The target was a DNA topoisomerase from Trichococcus, possibly a single domain of it: MSDTFFQEKTREQVLEWLRVKYDKGFRYVVRDCVNDTWLVIYSMKPKRYMDDGCWGYRERDFDNIESMPAEIIRNSDMHEISWNNRSPTDLEKLLKIGVK

The starting binder was an antibody Fv, with a heavy chain (HC) and a light chain (LC): VH: QVQLQQSGAELVRAGSSVKMSCKASGYTSTLYVFNWVKQRPGQGLEWIGYIVPSSGATSYNEKFKGKTTLTVDRSSSTAYMQLRSLTSEDAAVYFCARARNYGHVLSYSRWASWGQGTTLTVSS VL: DIQMTQTTSSLSASLGDRVTISCRASQDIDIAVNWYQQKPDGTVKLLIYYAKHLQSGVPSRFSGSGSGTDYSLTISNLEHEDIATYFCQQSLMLPVTFGGGTKLEIK

In silico complex, binder last:
Amino acid sequence: MSDTFFQEKTREQVLEWLRVKYDKGFRYVVRDCVNDTWLVIYSMKPKRYMDDGCWGYRERDFDNIESMPAEIIRNSDMHEISWNNRSPTDLEKLLKIGVK
Amino acid sequence: QVQLQQSGAELVRAGSSVKMSCKASGYTSTLYVFNWVKQRPGQGLEWIGYIVPSSGATSYNEKFKGKTTLTVDRSSSTAYMQLRSLTSEDAAVYFCARARNYGHVLSYSRWASWGQGTTLTVSS
Amino acid sequence: DIQMTQTTSSLSASLGDRVTISCRASQDIDIAVNWYQQKPDGTVKLLIYYAKHLQSGVPSRFSGSGSGTDYSLTISNLEHEDIATYFCQQSLMLPVTFGGGTKLEIK
């Protein structure tokens, strides 16, 4: 694992990373309340667990073959991805992917 | 109430193997990650490894690689730890603990439930 | 590996006191610290996760703080049931590592 994994990433570095991960099947990005210096990505739509202060896969999605282990990237300043968002951020929309 | 019930104390000869268990009640094993911890008398805690029942994935502390094998029986919600080639250095209390699996590895280390421990004594 | 250091191996305090137990990581672990209590009978429970968040069912006299490499657990209004050994744990990287523990006695 590269020494840069733990370094704060710029918005541009995050977006580049997200595009690579989208191509691998990731679809959502979130920020937890309890650890807000990292972004977390999911391949299936995560649930917000208010008592725990974090997002996570729904219980039933652990039996789903499409569920990949979530991944993280260190970034503190993309504030549009926030714990206070009612829904996880859709990567297709964030990255402007698709016929346009 | 969810409880982790560990198997009873073991007295085992040096050079042999032992397999201890950790049975969870009141939930499906696919939701949780089982961790194992060693504690020698009067000393701190040392992480051995984890097993993820939903995928069968394991991770071992390098110090215990070759010494330990972690398995799980999903139908009985029971995790197992086998220790081989026992020496006096293996005499300890062994805990299982579990974390709710939210999908990322950081959630694997938040251990909200612990078993009562299994005491292992090794005879020469 | 990330080393977790609790320099105080034991401390003694009176009922009703406030005590602070310190934990230092060998590198920045970005609040990925949990605190556990081990009672004299050996039973262990989670107190604090991600440096400052109180686990459900844990009394509010327990609190956590810190950032970077330096973290602490504070126990206010000490009670007899607080006699225990307290461990910090980093949860950022594998292998999971613990501090050496701080034994709390009440006199």

Residues are numbered sequentially along each chain, without an antibody numbering scheme. All structures and outcomes here were computed, and none was tested in the lab.

The site spanned strands, loops and short helices. At its centre, the binder's CDR-H3 laid HC Tyr102 against target Tyr49, Asp52, Cys54 and Gly56, and made backbone hydrogen bonds to target Tyr57 and Ala70. On one side, the HC met a helical patch bearing Glu59, Phe62 and Asp63. On the other, the LC reached target Phe6, Val34, Asn35, Thr37, Trp38 and Arg74.

Each variant was built on and compared with the reference, the leading design at that point, beginning with the starting Fv.

## Variant 1: LC D30A

LC D30A, in CDR-L1, was predicted to boost binding. LC Asp30 had formed a salt bridge with target Arg74 and hydrogen bonds to Thr37 and Trp38. Alanine gave these up and simply rested against Trp38, while HC Leu106 also reached that ring and LC Met93 touched target Met1. Burying a carboxylate means stripping away its water, and the polar contacts may not have repaid that cost. This variant became the reference.

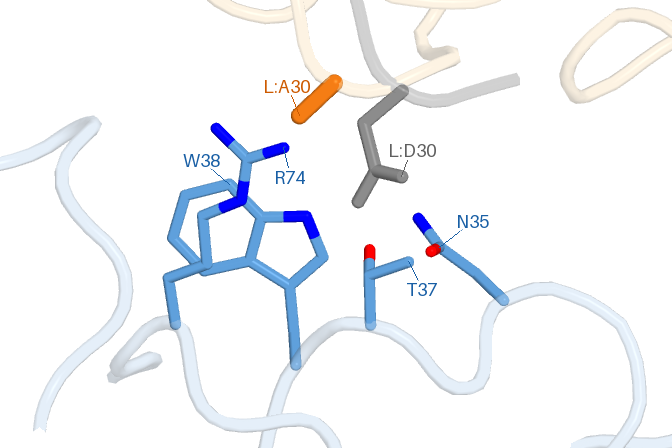
LC D30A near target Thr37, Trp38 and Arg74, with the old side chain gray, the new one orange and target residues blue. These views use one predicted model apiece and draw its polar contacts as dashes; the text follows the consensus of the predictions, so the two can differ.

## Variant 2: HC N101Y

Predicted affinity was essentially unchanged by HC N101Y, in CDR-H3. Both asparagine and tyrosine leaned on target Phe62. Pairing aromatic rings can be favorable, but the larger side chain found no additional partner, and the reference kept its asparagine.

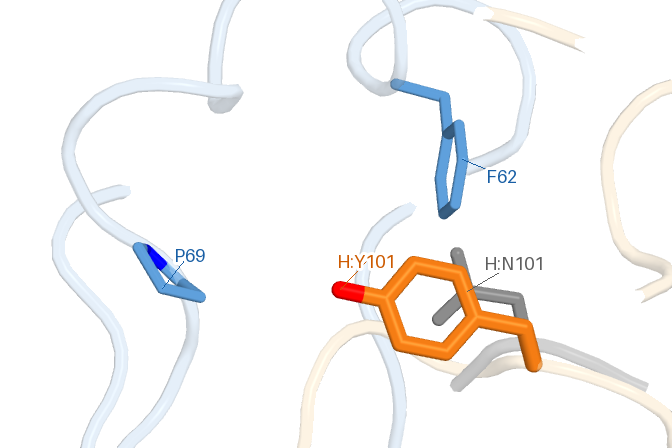
HC N101Y with target Phe62 and Pro69.

## Variant 3: HC G103D + LC A30S

Together, HC G103D + LC A30S were expected to reduce affinity. In CDR-H3, HC Asp103 preserved glycine's backbone hydrogen bond to target Ala70 and added side-chain contact there. LC Ser30 stayed against target Trp38 and gained hydrogen bonds to Asn35, Thr37 and Trp38. The extra bonds did not add up to a better design, though this variant alone could not show which replacement was responsible. The pair was dropped.

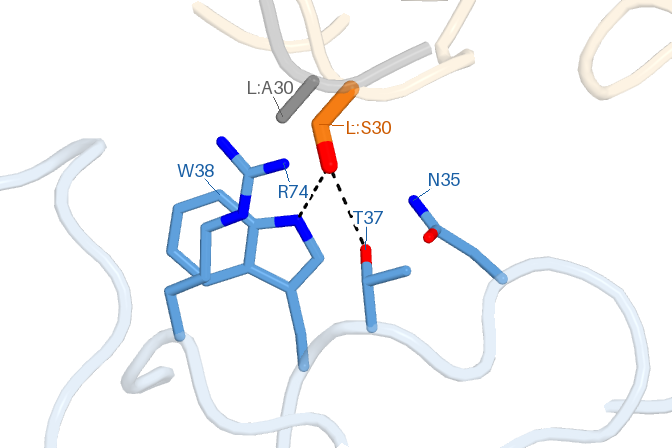
LC A30S with target Asn35, Thr37, Trp38 and Arg74.

## Variant 4: HC G103D

On its own, HC G103D was predicted to leave binding about the same. The aspartate retained the backbone bond to target Ala70 and nestled against Tyr57 and Ala70. Elsewhere, new contacts with target Glu59, Asp52 and Phe5 appeared, while LC Met93 lost Met1 and Phe6. The reference stood.

This result pointed to LC Ser30, alone or in combination, as the liability in variant 3. Like the original aspartate, serine put a polar group beside target Trp38, where a methyl group seemed to fit better.

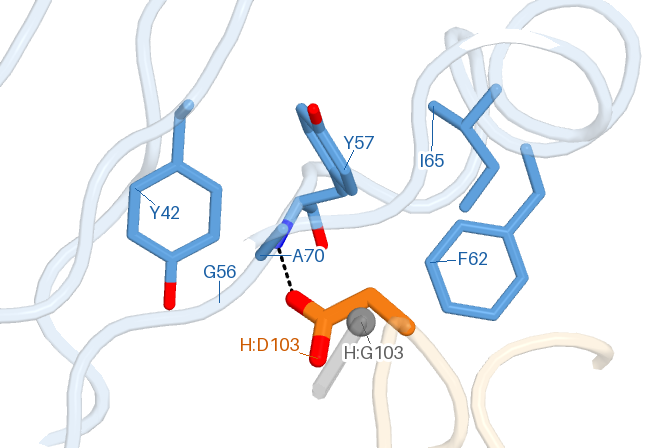
HC G103D among target Tyr57, Phe62, Ile65 and Ala70.

## Variant 5: HC L31F

HC L31F, in CDR-H1, made no appreciable difference to expected affinity. Leucine had touched both Glu59 and Phe62 on the target, whereas phenylalanine touched only Glu59. LC Met93 also lost target Met1. The ring offered more hydrophobic surface without bringing it against Phe62, and it was not kept.

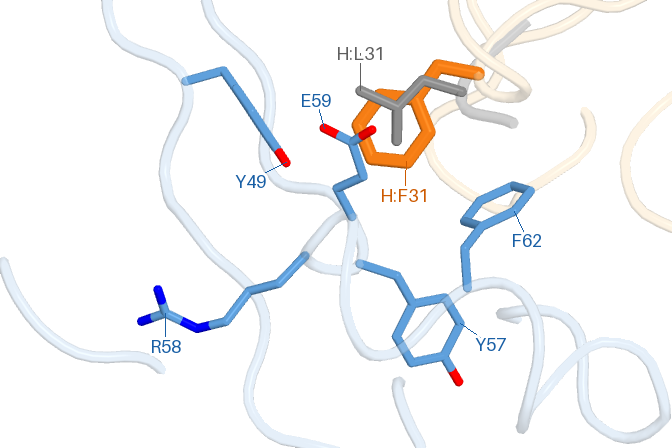
HC L31F with target Tyr57, Glu59 and Phe62.

## Variant 6: HC N101F

With HC N101F, binding was predicted to diminish. The phenylalanine maintained asparagine's contact with target Phe62 and extended to Ile65, which looked like a good hydrophobic match. The contacts did not explain the loss. Since tyrosine had been tolerated, a polar group may matter at this position more than ring size does. HC Asn101 stayed.

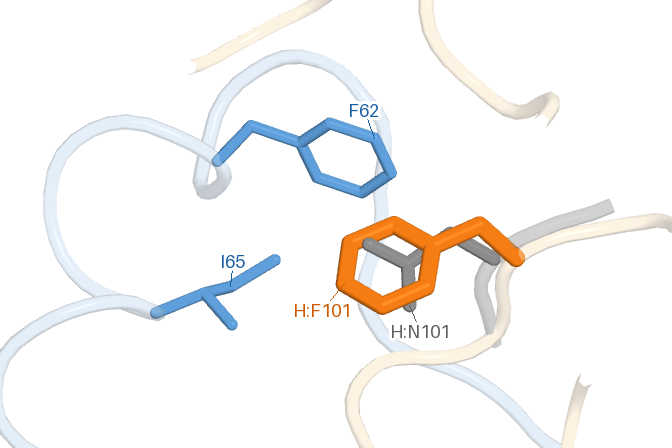
HC N101F with target Phe62 and Ile65.

## Variant 7: HC S29N

The CDR-H1 replacement HC S29N left predicted binding roughly level. Serine had only grazed target Glu59, and the longer asparagine made fuller contact, though no hydrogen bond. A little more contact with a charged residue at the rim was apparently worth little, so the reference was unchanged.

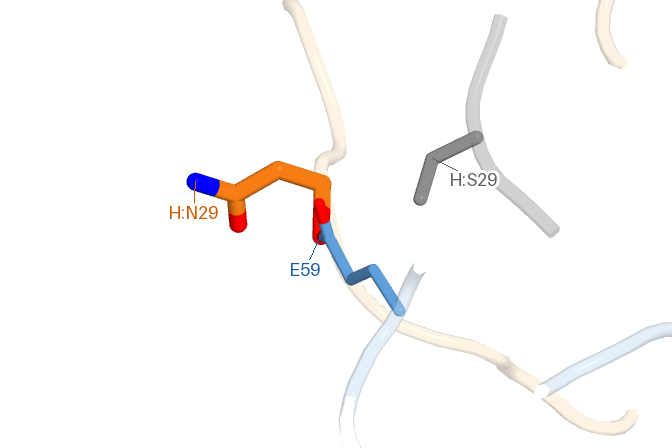
HC S29N beside target Glu59, with the old binder laid onto the new pose.

## Variant 8: HC L31I

HC L31I was expected to enhance affinity. Isoleucine touched the same target residues as leucine, Glu59 and Phe62, so the contacts alone did not account for the gain. The two side chains are equal in size, but isoleucine branches closer to the backbone. That may have steadied the loop or fitted the helix more snugly, while preserving the Phe62 contact that phenylalanine had lost. This became the new reference.

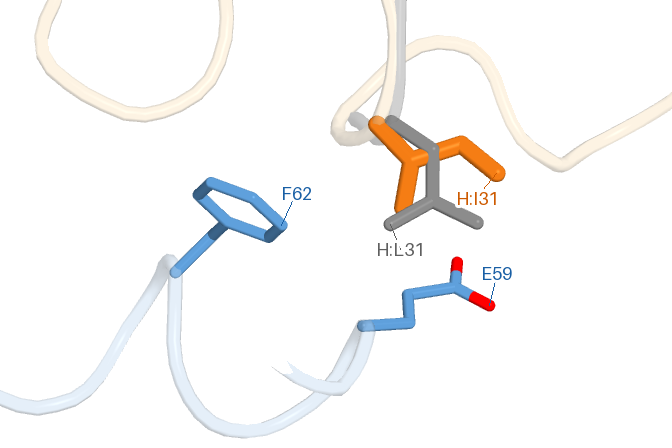
HC L31I against target Glu59 and Phe62.

## Variant 9: HC N101I + LC A30Y

A large drop in affinity was predicted for HC N101I + LC A30Y. HC Ile101 traded target Phe62 for Ile65. LC Ala30 had been sitting against target Trp38 and Arg74, but tyrosine left both for Phe6.

Salt bridges broke between HC Arg74 and target Asp63, and between LC Asp28 and target Arg74. LC Leu92 also lost target Trp38, although HC Arg110 gained contact with Asp52. Such scattered changes suggested that the whole Fv had shifted. Neither replacement could be blamed separately, and neither was kept.

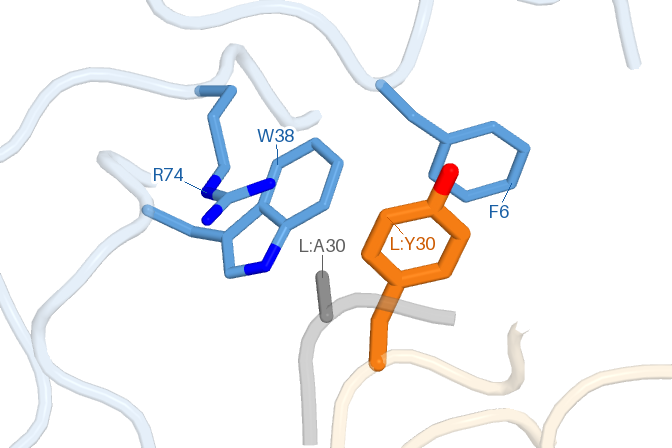
LC A30Y with target Phe6, Trp38 and Arg74.

## Variant 10: LC Y49F + H53N

The pair LC Y49F + H53N was predicted to boost binding. Framework position 49 and CDR-L2 position 53 both bordered target Val34 before and after the change, and LC Asn53 made the same hydrogen bond to the Val34 backbone as histidine had.

With the contacts unchanged, any explanation was tentative. Removing the tyrosine hydroxyl may have suited the nonpolar valine, or the compact amide may have formed its bond more comfortably. The two were carried into the reference together, with the credit undivided.

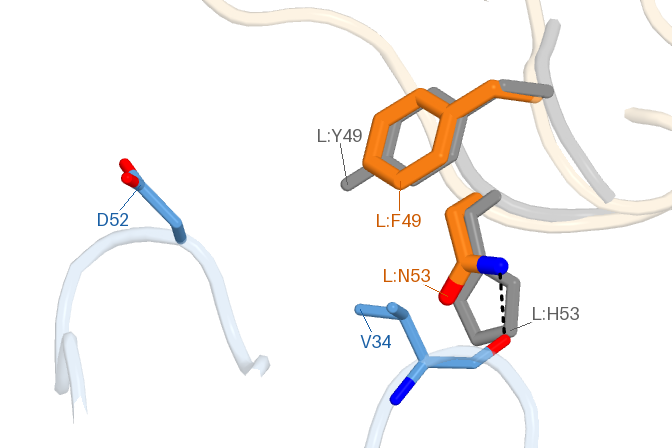
LC Y49F + H53N with target Val34 and Asp52.

## Variant 11: HC H104R + LC V33L

Affinity was expected to fall with HC H104R + LC V33L. In CDR-H3, HC His104 had covered a hydrophobic patch of target Val40, Ala70 and Ile72. Arginine let go of Ile72 but gained a salt bridge to Asp32 and a hydrogen bond to Tyr42. LC position 33 had no lasting target contact in either form.

HC Arg110 gained a salt bridge to target Asp52, but HC Ser54 lost Phe62, HC Arg74 lost Asp63, and HC Tyr102 lost its backbone hydrogen bond to Tyr42. The new charge pairs apparently did not cover these losses, though LC Leu33 could also have acted indirectly. Both replacements were discarded.

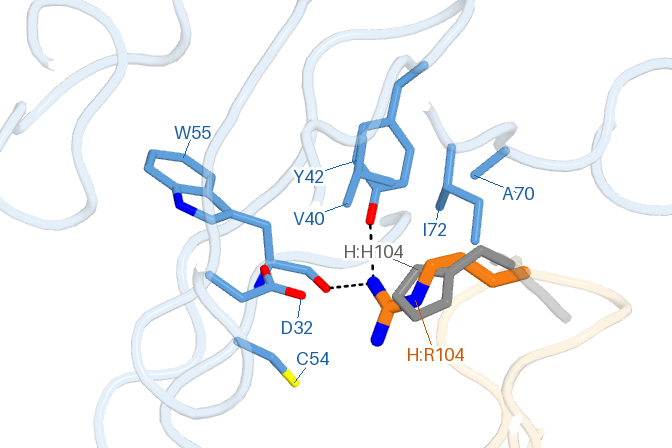
HC H104R with target Asp32, Val40, Tyr42, Ala70 and Ile72.

## Variant 12: HC L106W + LC D28Y

HC L106W + LC D28Y was predicted to diminish binding. The CDR-H3 tryptophan held leucine's contact with target Ile72 and spread to Asn35 and Trp38. In CDR-L1, tyrosine exchanged aspartate's salt bridge to target Arg74 for contact with Phe6.

Despite some gains at target Asp52 and Phe6, the HC lost its bridge to Asp63, the Tyr42 hydrogen bond and the contact between HC His104 and target Ile72. The added bulk may have displaced well-seated neighbors, or the missing charge may have mattered more. The reference remained as it was.

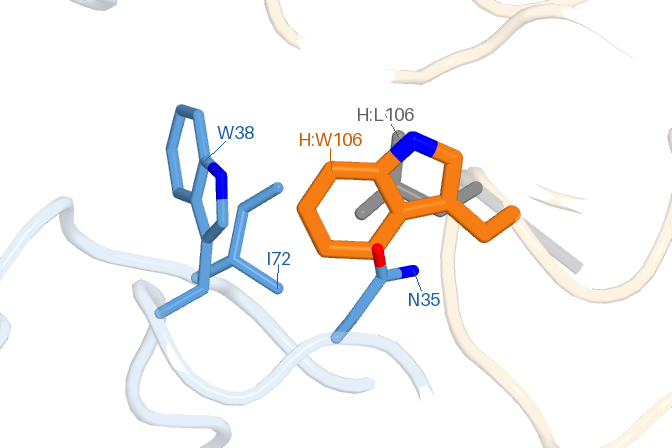
HC L106W with target Asn35, Trp38 and Ile72.

## Variant 13: HC G103V + LC N53D

Predicted binding diminished sharply with HC G103V + LC N53D. The original residues had hydrogen-bonded to the backbones of target Ala70 and Val34, respectively. The variant could not be placed reliably on the target, so its contacts were unknown. Branched valine might strain a loop conformation that glycine and aspartate could adopt, and a carboxylate cannot donate a hydrogen bond as an amide can. Either could have contributed, and both were dropped.

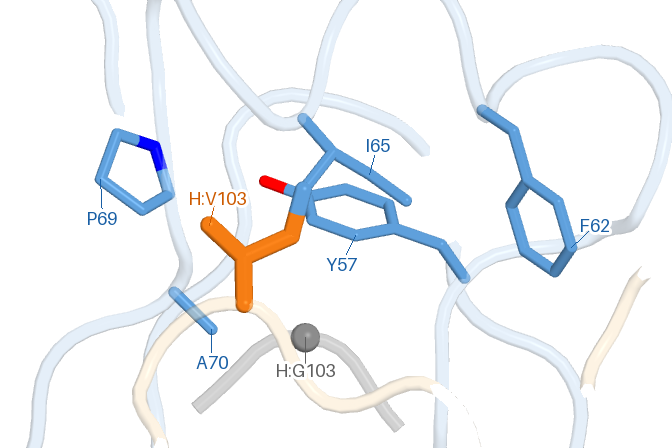
HC G103V with target Tyr57, Phe62, Ile65 and Ala70.

## Variant 14: HC I31Y + LC A30L

The combination HC I31Y + LC A30L was expected to reduce affinity greatly. HC Tyr31 still touched target Glu59 and Phe62, and LC Leu30 added Phe6 to alanine's contacts with Trp38 and Arg74. Around them, LC Asp28 lost its salt bridge to target Arg74, LC Gln27 lost Phe6 and HC Ser54 lost Phe62, while HC Ser55 picked up Glu66.

As in variant 9, a larger residue at LC position 30 coincided with loss of the neighboring salt bridge. That suggested crowding, although both variants also carried an HC replacement. The pair was not adopted.

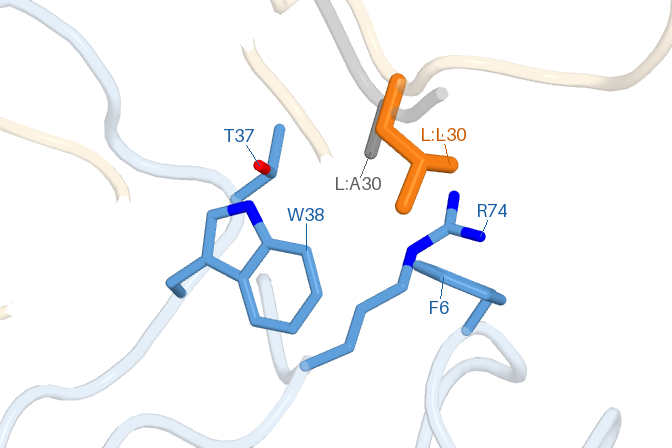
LC A30L with target Phe6, Trp38 and Arg74.

## Variant 15: HC G103W

HC G103W alone was predicted to diminish binding severely. Tryptophan lay against target Tyr57 and Ile65, but the backbone hydrogen bond to Ala70 disappeared. So did the links from HC Arg100 to target Tyr49, HC Asn101 to Phe62 and HC Arg74 to Asp63. Aspartate had fitted here with the backbone bond intact, so the much larger indole probably pried the loop out of place. Glycine was retained.

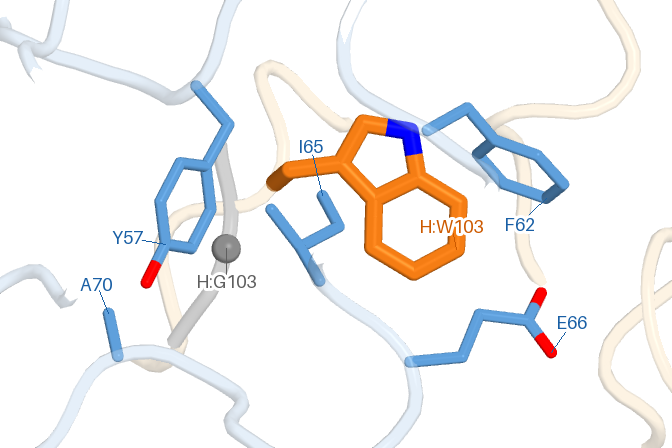
HC G103W with target Tyr57, Phe62, Ile65 and Ala70.

## Variant 16: LC N53W

Expected affinity held steady with LC N53W. Tryptophan preserved both the contact with target Val34 and the hydrogen bond to its backbone, and also reached Cys33. Like histidine and asparagine, it has a side-chain NH to donate, which may explain why all three could serve here. The extra surface brought no clear benefit, so asparagine stayed.

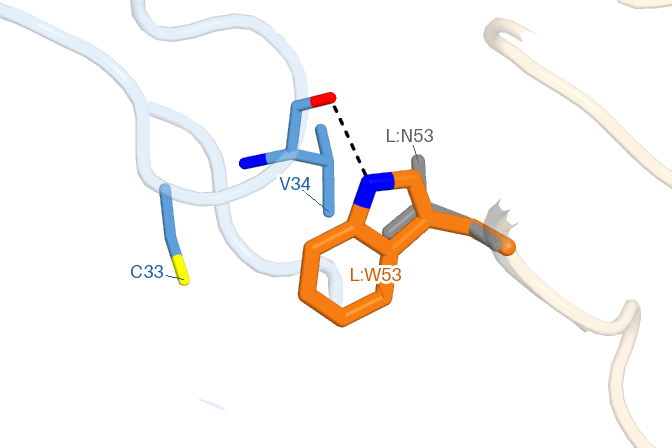
LC N53W with target Cys33 and Val34.

## Variant 17: HC R100Q

HC R100Q, in CDR-H3, was expected to reduce affinity. Arginine had hydrogen-bonded to target Tyr49, while the shorter, neutral glutamine made no persistent contact. The HC gained hydrogen bonds to target Glu59 and Glu66 but lost its Asp63 salt bridge, the Tyr42 bond and the contact between HC Asn101 and target Phe62. Arginine's reach or charge seemed to help seat the loop, and it was kept.

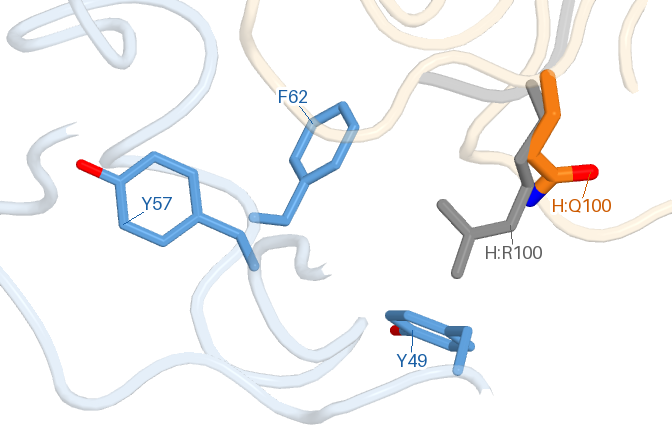
HC R100Q with target Tyr49, Tyr57 and Phe62.

## The final design and what the target wants

The best design was variant 10, carrying HC L31I and LC D30A + Y49F + H53N: VH: QVQLQQSGAELVRAGSSVKMSCKASGYTSTIYVFNWVKQRPGQGLEWIGYIVPSSGATSYNEKFKGKTTLTVDRSSSTAYMQLRSLTSEDAAVYFCARARNYGHVLSYSRWASWGQGTTLTVSS VL: DIQMTQTTSSLSASLGDRVTISCRASQDIAIAVNWYQQKPDGTVKLLIFYAKNLQSGVPSRFSGSGSGTDYSLTISNLEHEDIATYFCQQSLMLPVTFGGGTKLEIK

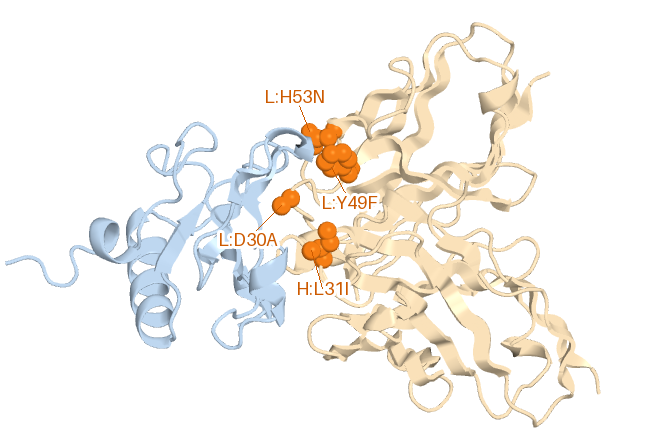
The final complex, with the target pale blue, the binder pale orange and side chains that differ from the start as orange spheres.

It was predicted to bind far better than the starting Fv, with a confidently modelled interface, and none of its replacements enlarged a side chain.

The predictions favored keeping CDR-H3 closely seated. HC Tyr102, which was never varied, lay along target Cys54 to Gly56 and hydrogen-bonded to Tyr42, Asp52 and Tyr57. Around it, the preferred arrangement had long, charged HC Arg100 reaching target Tyr49, HC Asn101 beside Phe62, and a residue at HC position 103 small and flexible enough to preserve the backbone bond to Ala70. HC His104 and Leu106 covered the hydrophobic patch around target Ile72.

On the flanks, the predictions favored isoleucine at HC position 31 against target Phe62, and small, nonpolar alanine at LC position 30 against Trp38. Target Val34 was best served by LC Phe49 together with a hydrogen-bond donor at LC position 53, while LC Leu92 and Met93 covered target Phe6. The salt bridges from HC Arg74 to target Asp63 and from LC Asp28 to target Arg74 looked worth preserving, since weaker variants often lost one or both.

The predictions argued against a bulky ring at HC position 103, phenylalanine at HC position 101 and polar groups at LC position 30. Large residues at LC position 30 were also suspect, though tested only in pairs. Above all, they discouraged gaining a contact at the expense of those already holding the Fv in place.